# Editing a minibinder against a RES domain-containing protein

The target is a RES domain-containing protein from Phyllobacteriaceae.

Target sequence: MRLWRISSYADLSGAGGMVSAGRWHVMGTPIVYCADHPATALLEILVHVDAEDLPQTYQLLEIEVPDGVTVASLELSDDWKHDTATTQRLGTDFIATAKHAVMEVPCVIVPFTRNYLFNPDLLARDGIHIVEVTTHPIDTRLLG

Starting binder, the first reference: MNFPRLRVYVDGEEVEVEMLEPIKQGPLWSIFRARVRDKDGNERLARVFVTPQGIFVRILPRR

Predicted starting complex, target first:
């Protein structure tokens, strides 16, 4: 399975989770978020970062999850988008339990898409790795 | 707080990033003041955006 992440840091250490919270984790949780498509990864950035603060290019990480890796999933209530305390607990528990390296979660901003959470401590065990790093311009029409 | 120094690519140039202090934090993101050093030893100020979806480095203009 191929997954996608946009970051100036070409690693999967989860260092960002140590210093910032997210929808699926509390601050202090080493965790990596990936998208199922490069377009979704790009849109996720554009909703969080003002255009004047973006660099002129973005670095795209192509990530391999080998076919034999089990992907965990969640059963979520209909209003999960509005219950960040619950989604943060579920993702933080995924890391603390340390059973699966990968968990599939729904994407808030793009219907019918999926995001994937990585536990950095288990990636080497399951052969999950970056296969390519490429750099692309941000199309100025996306900046409004 | 122990923040690693990492080598990253910003606009096609490899730089070493030293995180300094938080400037602003939201519920799902953070912005840090940082110092970057290029291969020639030139230092620039930068902002680092930490989001669940990625980490972004913006080198500030010289003034």
């Amino acid at each position: 399975m191929r997954l996608w992440r946009i970051s100036s840091y070409a690693d999967l250490s989860g260092a960002g989770g140590m210093v910032s919270a997210g929808r699926w984790h509390v601050m202090g949780t080493p965790i990596v978020y990936c998208a199922d498509h490069p377009a979704t990864a790009l849109l996720e950035i554009l909703v969080h970062v003002d255009a004047e603060d973006l660099p002129q290019t973005y670095q795209l990480l192509e990530i391999e999850v080998p076919d034999g890796v089990t992907v965990a999933s969640l059963e979520l209530s209909d209003d999960w988008k509005h219950d960040t305390a619950t989604t943060q607990r579920l993702g933080t528990d995924f890391i603390a339990t340390a059973k699966h390296a990968v968990m599939e979660v729904p994407c808030v901003i793009v219907p019918f898409t999926r995001n994937y959470l990585f536990n950095p401590d288990l990636l080497a065990r399951d052969g999950i790795h970056i296969v390519e790093v490429t750099t692309h311009p941000i199309d100025t029409r996306l900046l409004g | 707080m122990n923040f690693p120094r990492l080598r990253v690519y910003v606009d096609g140039e490899e730089v070493e990033v030293e995180m300094l202090e938080p400037i602003k934090q939201g519920p799902l993101w953070s912005i840090f003041r940082a110092r970057v050093r290029d291969k020639d030893g030139n230092e620039r100020l930068a902002r680092v955006f930490v989001t669940p979806q990625g980490i972004f480095v913006r080198i500030l203009p010289r003034r």

Every structure and every change in binding here is computed rather than measured.

## 1. L28K

Before L28K goes on the order sheet, is it expected to hurt binding?

Prediction: No, it is essentially neutral. With either leucine or lysine in this loop, the binder cannot be placed reliably on the target, so there are no contacts to compare. Leu28 stays.

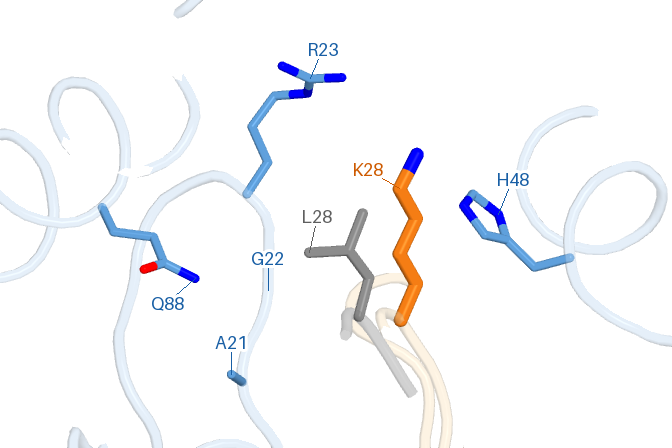
L28K near target Gly22, Arg23 and His48, with the old side chain gray, the new one orange and target residues blue. The close-ups each come from a single predicted structure, whose polar contacts are dashed; the text goes by what most predictions agree on, which may be fewer bonds.

## 2. I55V

Is the I55V variant predicted to improve on the reference?

Prediction: No, they are roughly equal. Removing one carbon from this side chain in strand 6 leaves the binder's placement uncertain. The reference is unchanged.

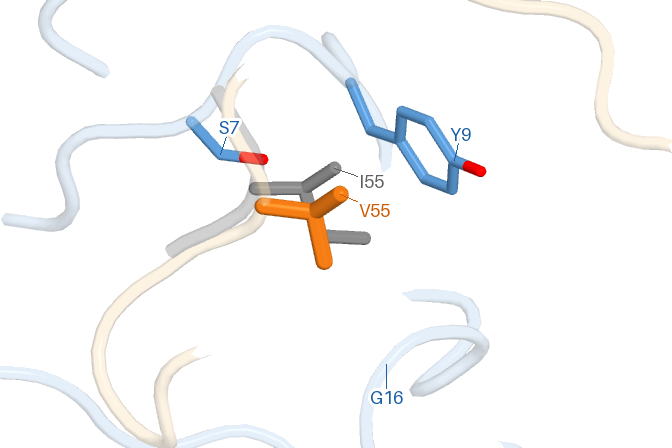
I55V with target Ser7, Tyr9 and Gly16.

## 3. V17T, P52L, I55M

If V17T, P52L and I55M were the only differences from the reference, would modelled binding remain the same?

Prediction: Yes, about the same. The edits touch strand 2, a loop and strand 6, yet no trustworthy docking emerges. None is kept.

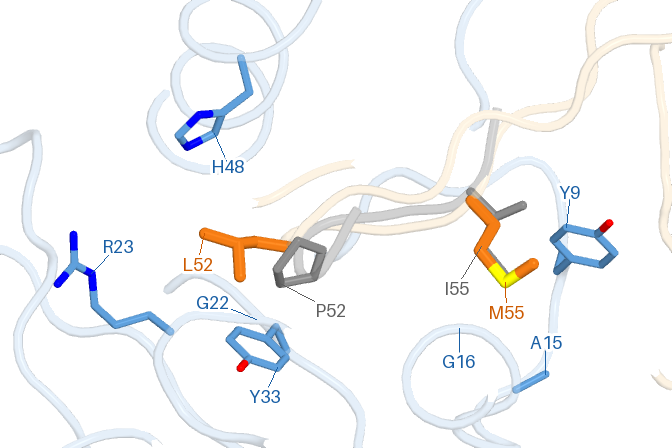
I55M and P52L with target Tyr9, Gly16, Arg23 and Tyr33.

## 4. V8A, P52A

Should V8A with P52A be considered a predicted gain-of-binding variant?

Prediction: Yes, it gains binding. The binder now has a defined position. Its Ala8, in strand 1, rests against target Ser8 and Tyr9. Its loop residue Ala52 touches target Tyr33 and hydrogen-bonds through its backbone to target Arg5. Small side chains may let the backbones approach, though neither edit is tested alone. This becomes the reference.

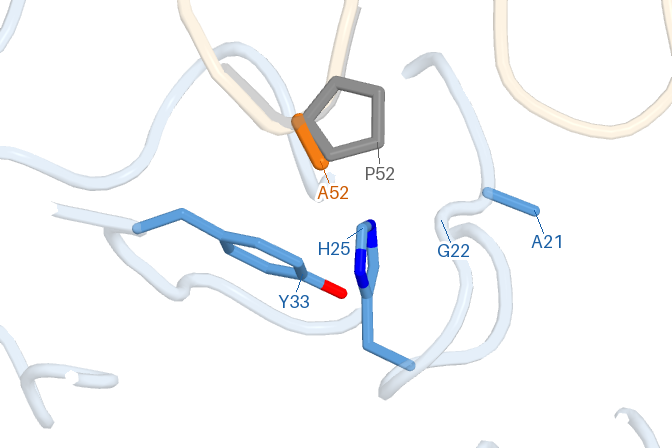
P52A with target Ala21, Gly22, His25 and Tyr33.

## 5. Y9N

Any predicted binding penalty from Y9N?

Prediction: None; it is a bonus. Like the tyrosine, binder Asn9 in strand 1 pairs backbones with target Ser8 and touches target Gln59, but it adds a hydrogen bond to that glutamine. A short amide probably suits this polar partner better than a large ring. Binder Arg58 also gains contact with target Glu52. Y9N joins the reference.

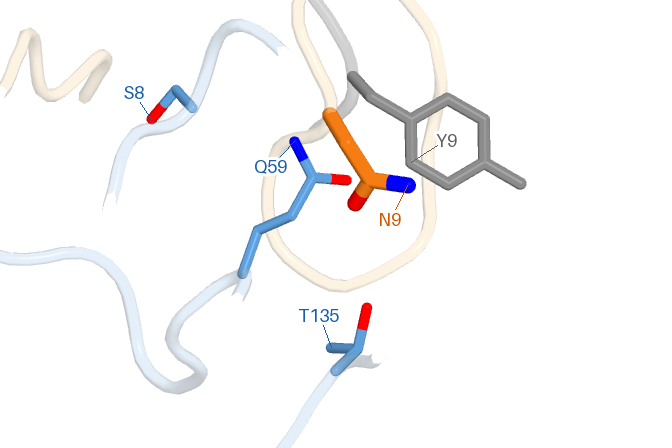
Y9N with target Ser8, Gln59 and Thr135.

## 6. R7N, F32D

What is the computed verdict on R7N with F32D?

Prediction: Detrimental. Binder position 7 only grazes the target with either residue. In strand 4, however, Phe32 lies against target Val19, and aspartate gives up that contact, plausibly because a charge is a poor partner for valine. Binder Ser30 also loses a hydrogen bond to target Ser20. Both edits are dropped.

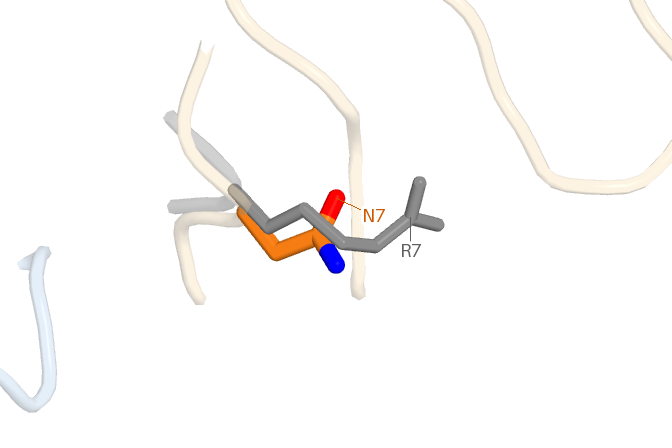
R7N, with no target residue close enough to be drawn.

## 7. D11E, F32T

Before we order D11E with F32T, do we expect binding to be hurt?

Prediction: Yes, binding suffers. The binder's loop residue Asp11 hydrogen-bonds to target Thr57 and to the backbone of target Gln56 and Thr57. Glutamate merely brushes Thr57, perhaps being too long for that geometry. Binder Thr32 loses the contact with target Val19, so either edit could be responsible. The reference stands.

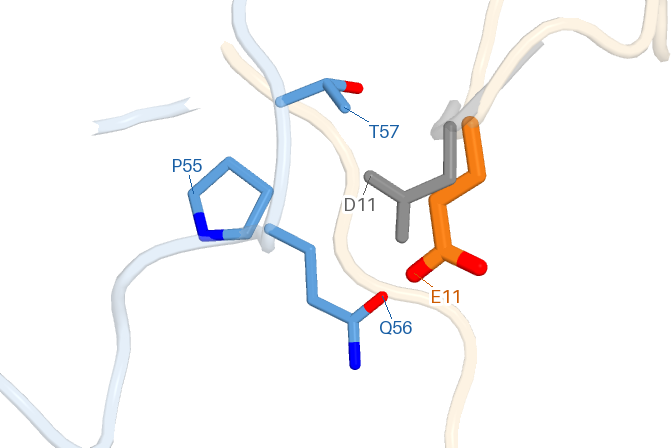
D11E with target Pro55, Gln56 and Thr57.

## 8. G54V, I55L, R58A

Would you expect G54V, I55L and R58A together to improve on the reference?

Prediction: No, they are a step backward. All lie in strand 6. Binder Val54 reaches target Ile45, but binder Phe56 loses contact with that residue and target Ile6, which hints at crowding. Leu55 keeps its backbone pairing but leaves target Gly16, while Ala58 gives up arginine's contacts with target Glu52 and Asp53. None is kept.

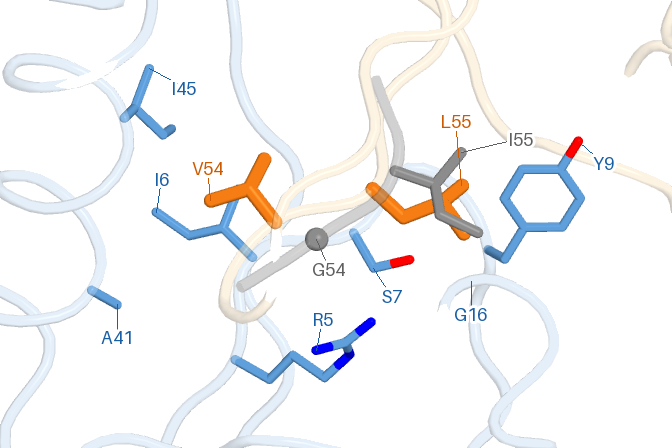
I55L and G54V with target Ile6, Tyr9, Gly16 and Ile45.

## 9. L6R, S30F, T51S

With only L6R, S30F and T51S changed, would predicted binding stay the same?

Prediction: No, it would increase greatly. Binder Arg6, in strand 1, keeps leucine's contact with target Tyr9 and adds a salt bridge to target Asp11. Phe30 trades serine's hydrogen bonds to target Ser20 for packing, and Ser51 makes no lasting contact. Elsewhere, binder Lys24 forms salt bridges with target Glu52 and Asp53, and the backbone of binder Leu28 bonds to target Ser20. Charge pairing is a likely contributor, but the three edits share the credit. This is the new reference.

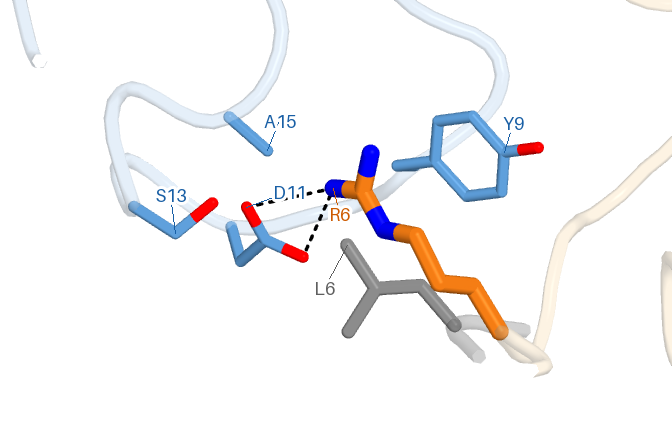
L6R with target Tyr9, Asp11, Ser13 and Ala15.

## 10. F3M, R6V, S51Y

Does the combination of F3M, R6V and S51Y count as a predicted gain of binding?

Prediction: No, it loses a great deal. Binder Met3 still touches target Val19, and Tyr51 newly reaches target Glu44 and His48. But Val6 cannot pair with target Asp11, and binder Lys24 loses its salt bridges too. The added packing apparently cannot replace those charge pairs. The variant is discarded.

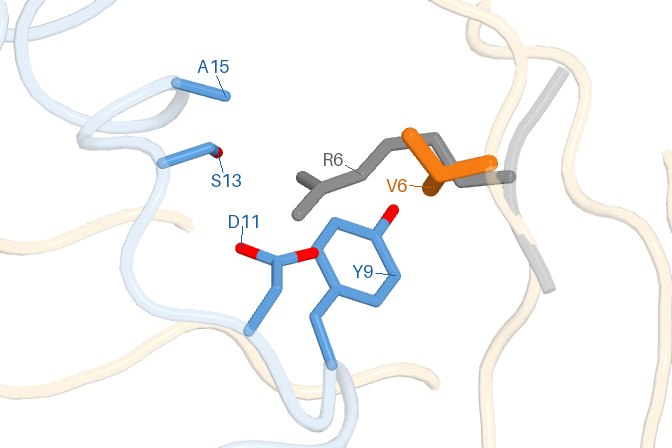
R6V with target Tyr9, Asp11, Ser13 and Ala15.

## 11. G12N, F30I, R58I

Any computed penalty from G12N, F30I and R58I?

Prediction: None, and no bonus either. The binder's loop residue Asn12 picks up target Thr135, and Ile30 contacts target Val19 in place of Ser20. Ile58 still touches target Pro55 but loses arginine's hydrogen bond to the backbone of target Glu52. These positions may be tolerant, or gains and losses may cancel. The reference remains.

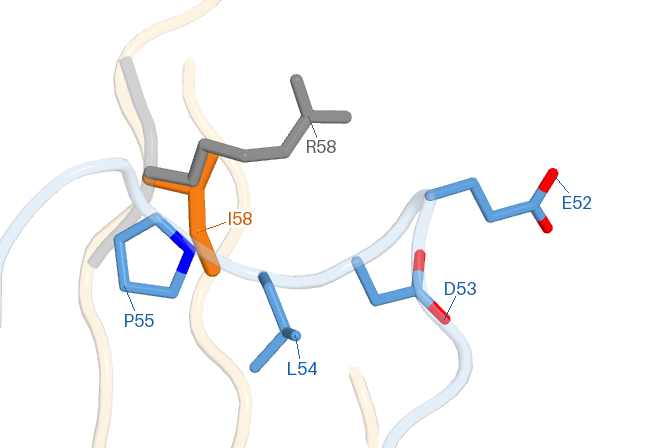
R58I with target Glu52, Asp53, Leu54 and Pro55.

## 12. F49A, G54Q, F56S

And the modelled verdict on F49A, G54Q and F56S?

Prediction: Strongly detrimental. Binder Phe56 covers a hydrophobic patch of target Ile45, Val49, Leu54 and Pro55, of which serine retains only Pro55. Ala49, in strand 5, loses target His48. Gln54 presses against target Ile6 and Ile45, while binder Ile55 loses its backbone pairing with that Ile6. Removing two rings probably leaves nonpolar surface poorly covered. Nothing is carried forward.

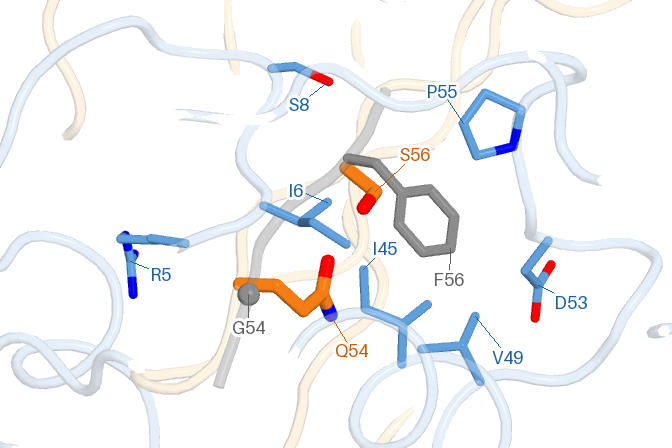
F56S and G54Q with target Ile6, Ile45, Val49 and Pro55.

## 13. R6Y, A52S, F56M

Before ordering R6Y, A52S and F56M together, should we expect weaker binding?

Prediction: Yes, much weaker. Binder Tyr6 touches target Tyr9 but forfeits the salt bridge to target Asp11. Ser52 keeps alanine's contacts. Flexible Met56 reaches target Ile6 and Ile138 while leaving Val49 and Leu54. The missing charge and the missing ring are both plausible causes. The reference holds.

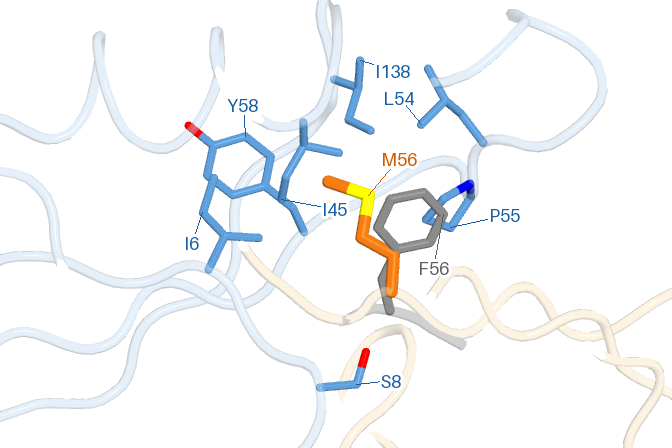
F56M with target Ile6, Ile45, Leu54, Pro55 and Ile138.

## 14. L28E, F49L, R58Y

Is a variant with L28E, F49L and R58Y predicted to beat the reference?

Prediction: No, it falls behind. Binder Glu28 keeps leucine's contacts with target Ser20, Ala21 and Gly22, so these reveal no cost. Leu49 loses target His48, perhaps for want of a ring. Tyr58 loses the hydrogen bond to target Glu52, but so did Ile58 in a neutral variant, making that an incomplete explanation. All three are dropped.

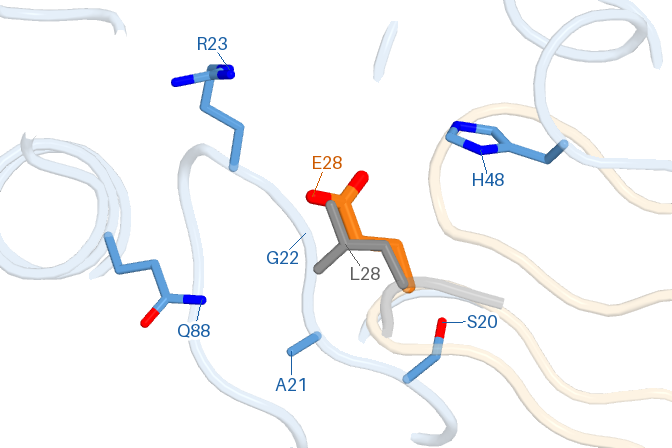
L28E with target Ser20, Ala21, Gly22 and Arg23.

## 15. F56Y

If F56Y were the only difference from the reference, would computed binding remain the same?

Prediction: No, it would decrease. Tyrosine keeps target Ile45, Val49 and Pro55, and exchanges target Leu54 for Ile6 and Ser7. Next door, binder Ile55 loses its backbone hydrogen bond with target Ile6. The added hydroxyl seems to fit this hydrophobic site poorly and to disturb the strand pairing. Phe56 stays.

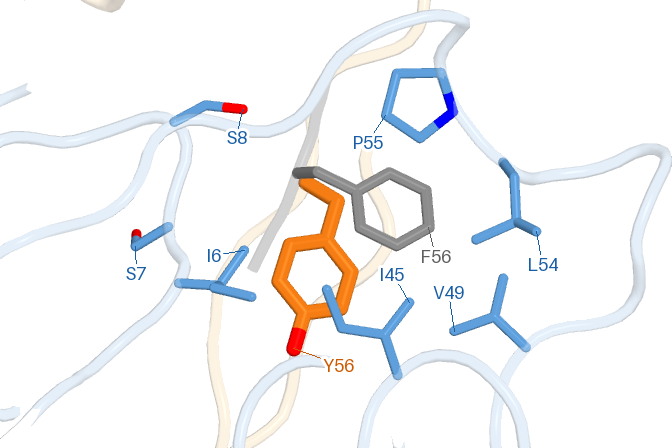
F56Y with target Ile6, Ser7, Ile45, Val49, Leu54 and Pro55.

## 16. I55V, F56I, R58P

Should I55V, F56I and R58P together be considered a predicted gain of binding?

Prediction: No, they bring a large loss. Binder Val55 pairs with target Ser8 but no longer Ile6, and Ile56 misses target Val49 and Leu54. Pro58 touches target Asp53 in place of Glu52 and Pro55. Proline has no backbone NH and may also distort strand 6. The reference is retained.

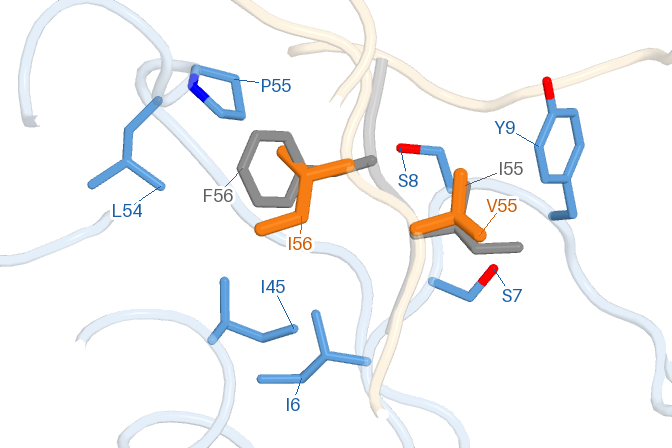
F56I and I55V with target Ile6, Ser8, Ile45, Leu54 and Pro55.

## 17. R6Q, F30N

Any predicted penalty from R6Q with F30N?

Prediction: Yes, a heavy one. Binder Gln6 keeps target Tyr9 but, being uncharged, loses the salt bridge to target Asp11. Asn30 swaps packing against target Ser20 for a hydrogen bond to the backbone of target Val19. Binder Lys24 loses its salt bridges as well, and the new bond apparently cannot compensate. Neither edit is kept.

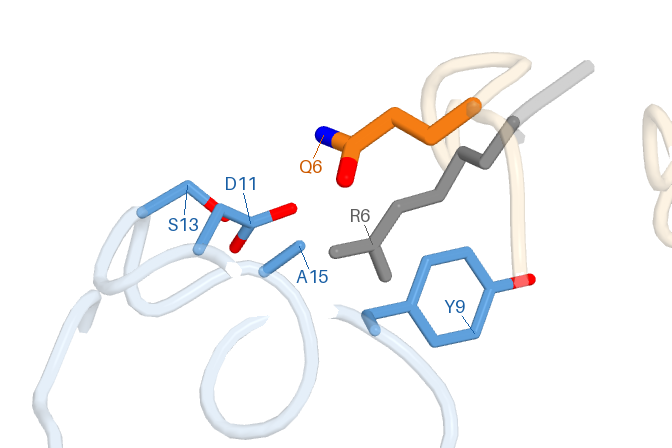
R6Q with target Tyr9, Asp11, Ser13 and Ala15.

## What this target wants from a binder

The best design is variant 9, which carries L6R, V8A, Y9N, S30F, T51S and P52A. It has a confidently modelled interface and is predicted to bind far better than the start.

Final sequence: MNFPRRRANVDGEEVEVEMLEPIKQGPLWFIFRARVRDKDGNERLARVFVSAQGIFVRILPRR

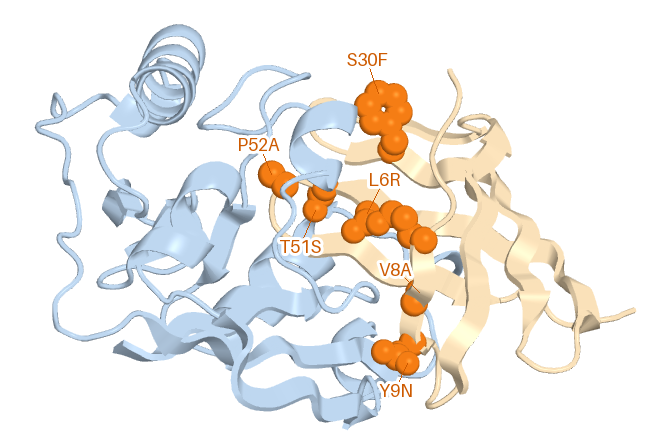
The final complex, with the target pale blue, the binder pale orange and side chains that differ from the start as orange spheres.

The predictions favor backbone pairing with the target's Ile6 to Ser8 stretch, supplied by binder Asn9 and Ile55. They favor small residues at binder positions 8 and 52, a short amide at 9 for target Gln59, and aspartate at 11 for target Thr57.

They also favor positive charge facing the target's acids: binder Arg6 for target Asp11, and binder Lys24 and Arg47 for the Glu52 and Asp53 patch. Every variant that removes Arg6 fares far worse, although each has other edits too.

For nonpolar contact, the predictions favor phenylalanine at binder position 56, against target Ile45, Val49, Leu54 and Pro55. With less direct evidence, they favor Phe49 against target His48 and Val49, Phe32 against target Val19, and a hydrophobic residue at 30.

They disfavor even an added hydroxyl at position 56. Judging from combined edits, they also argue against polar residues at 30 or 32, bulk at 54, and strand 6 changes that disrupt the backbone pairing.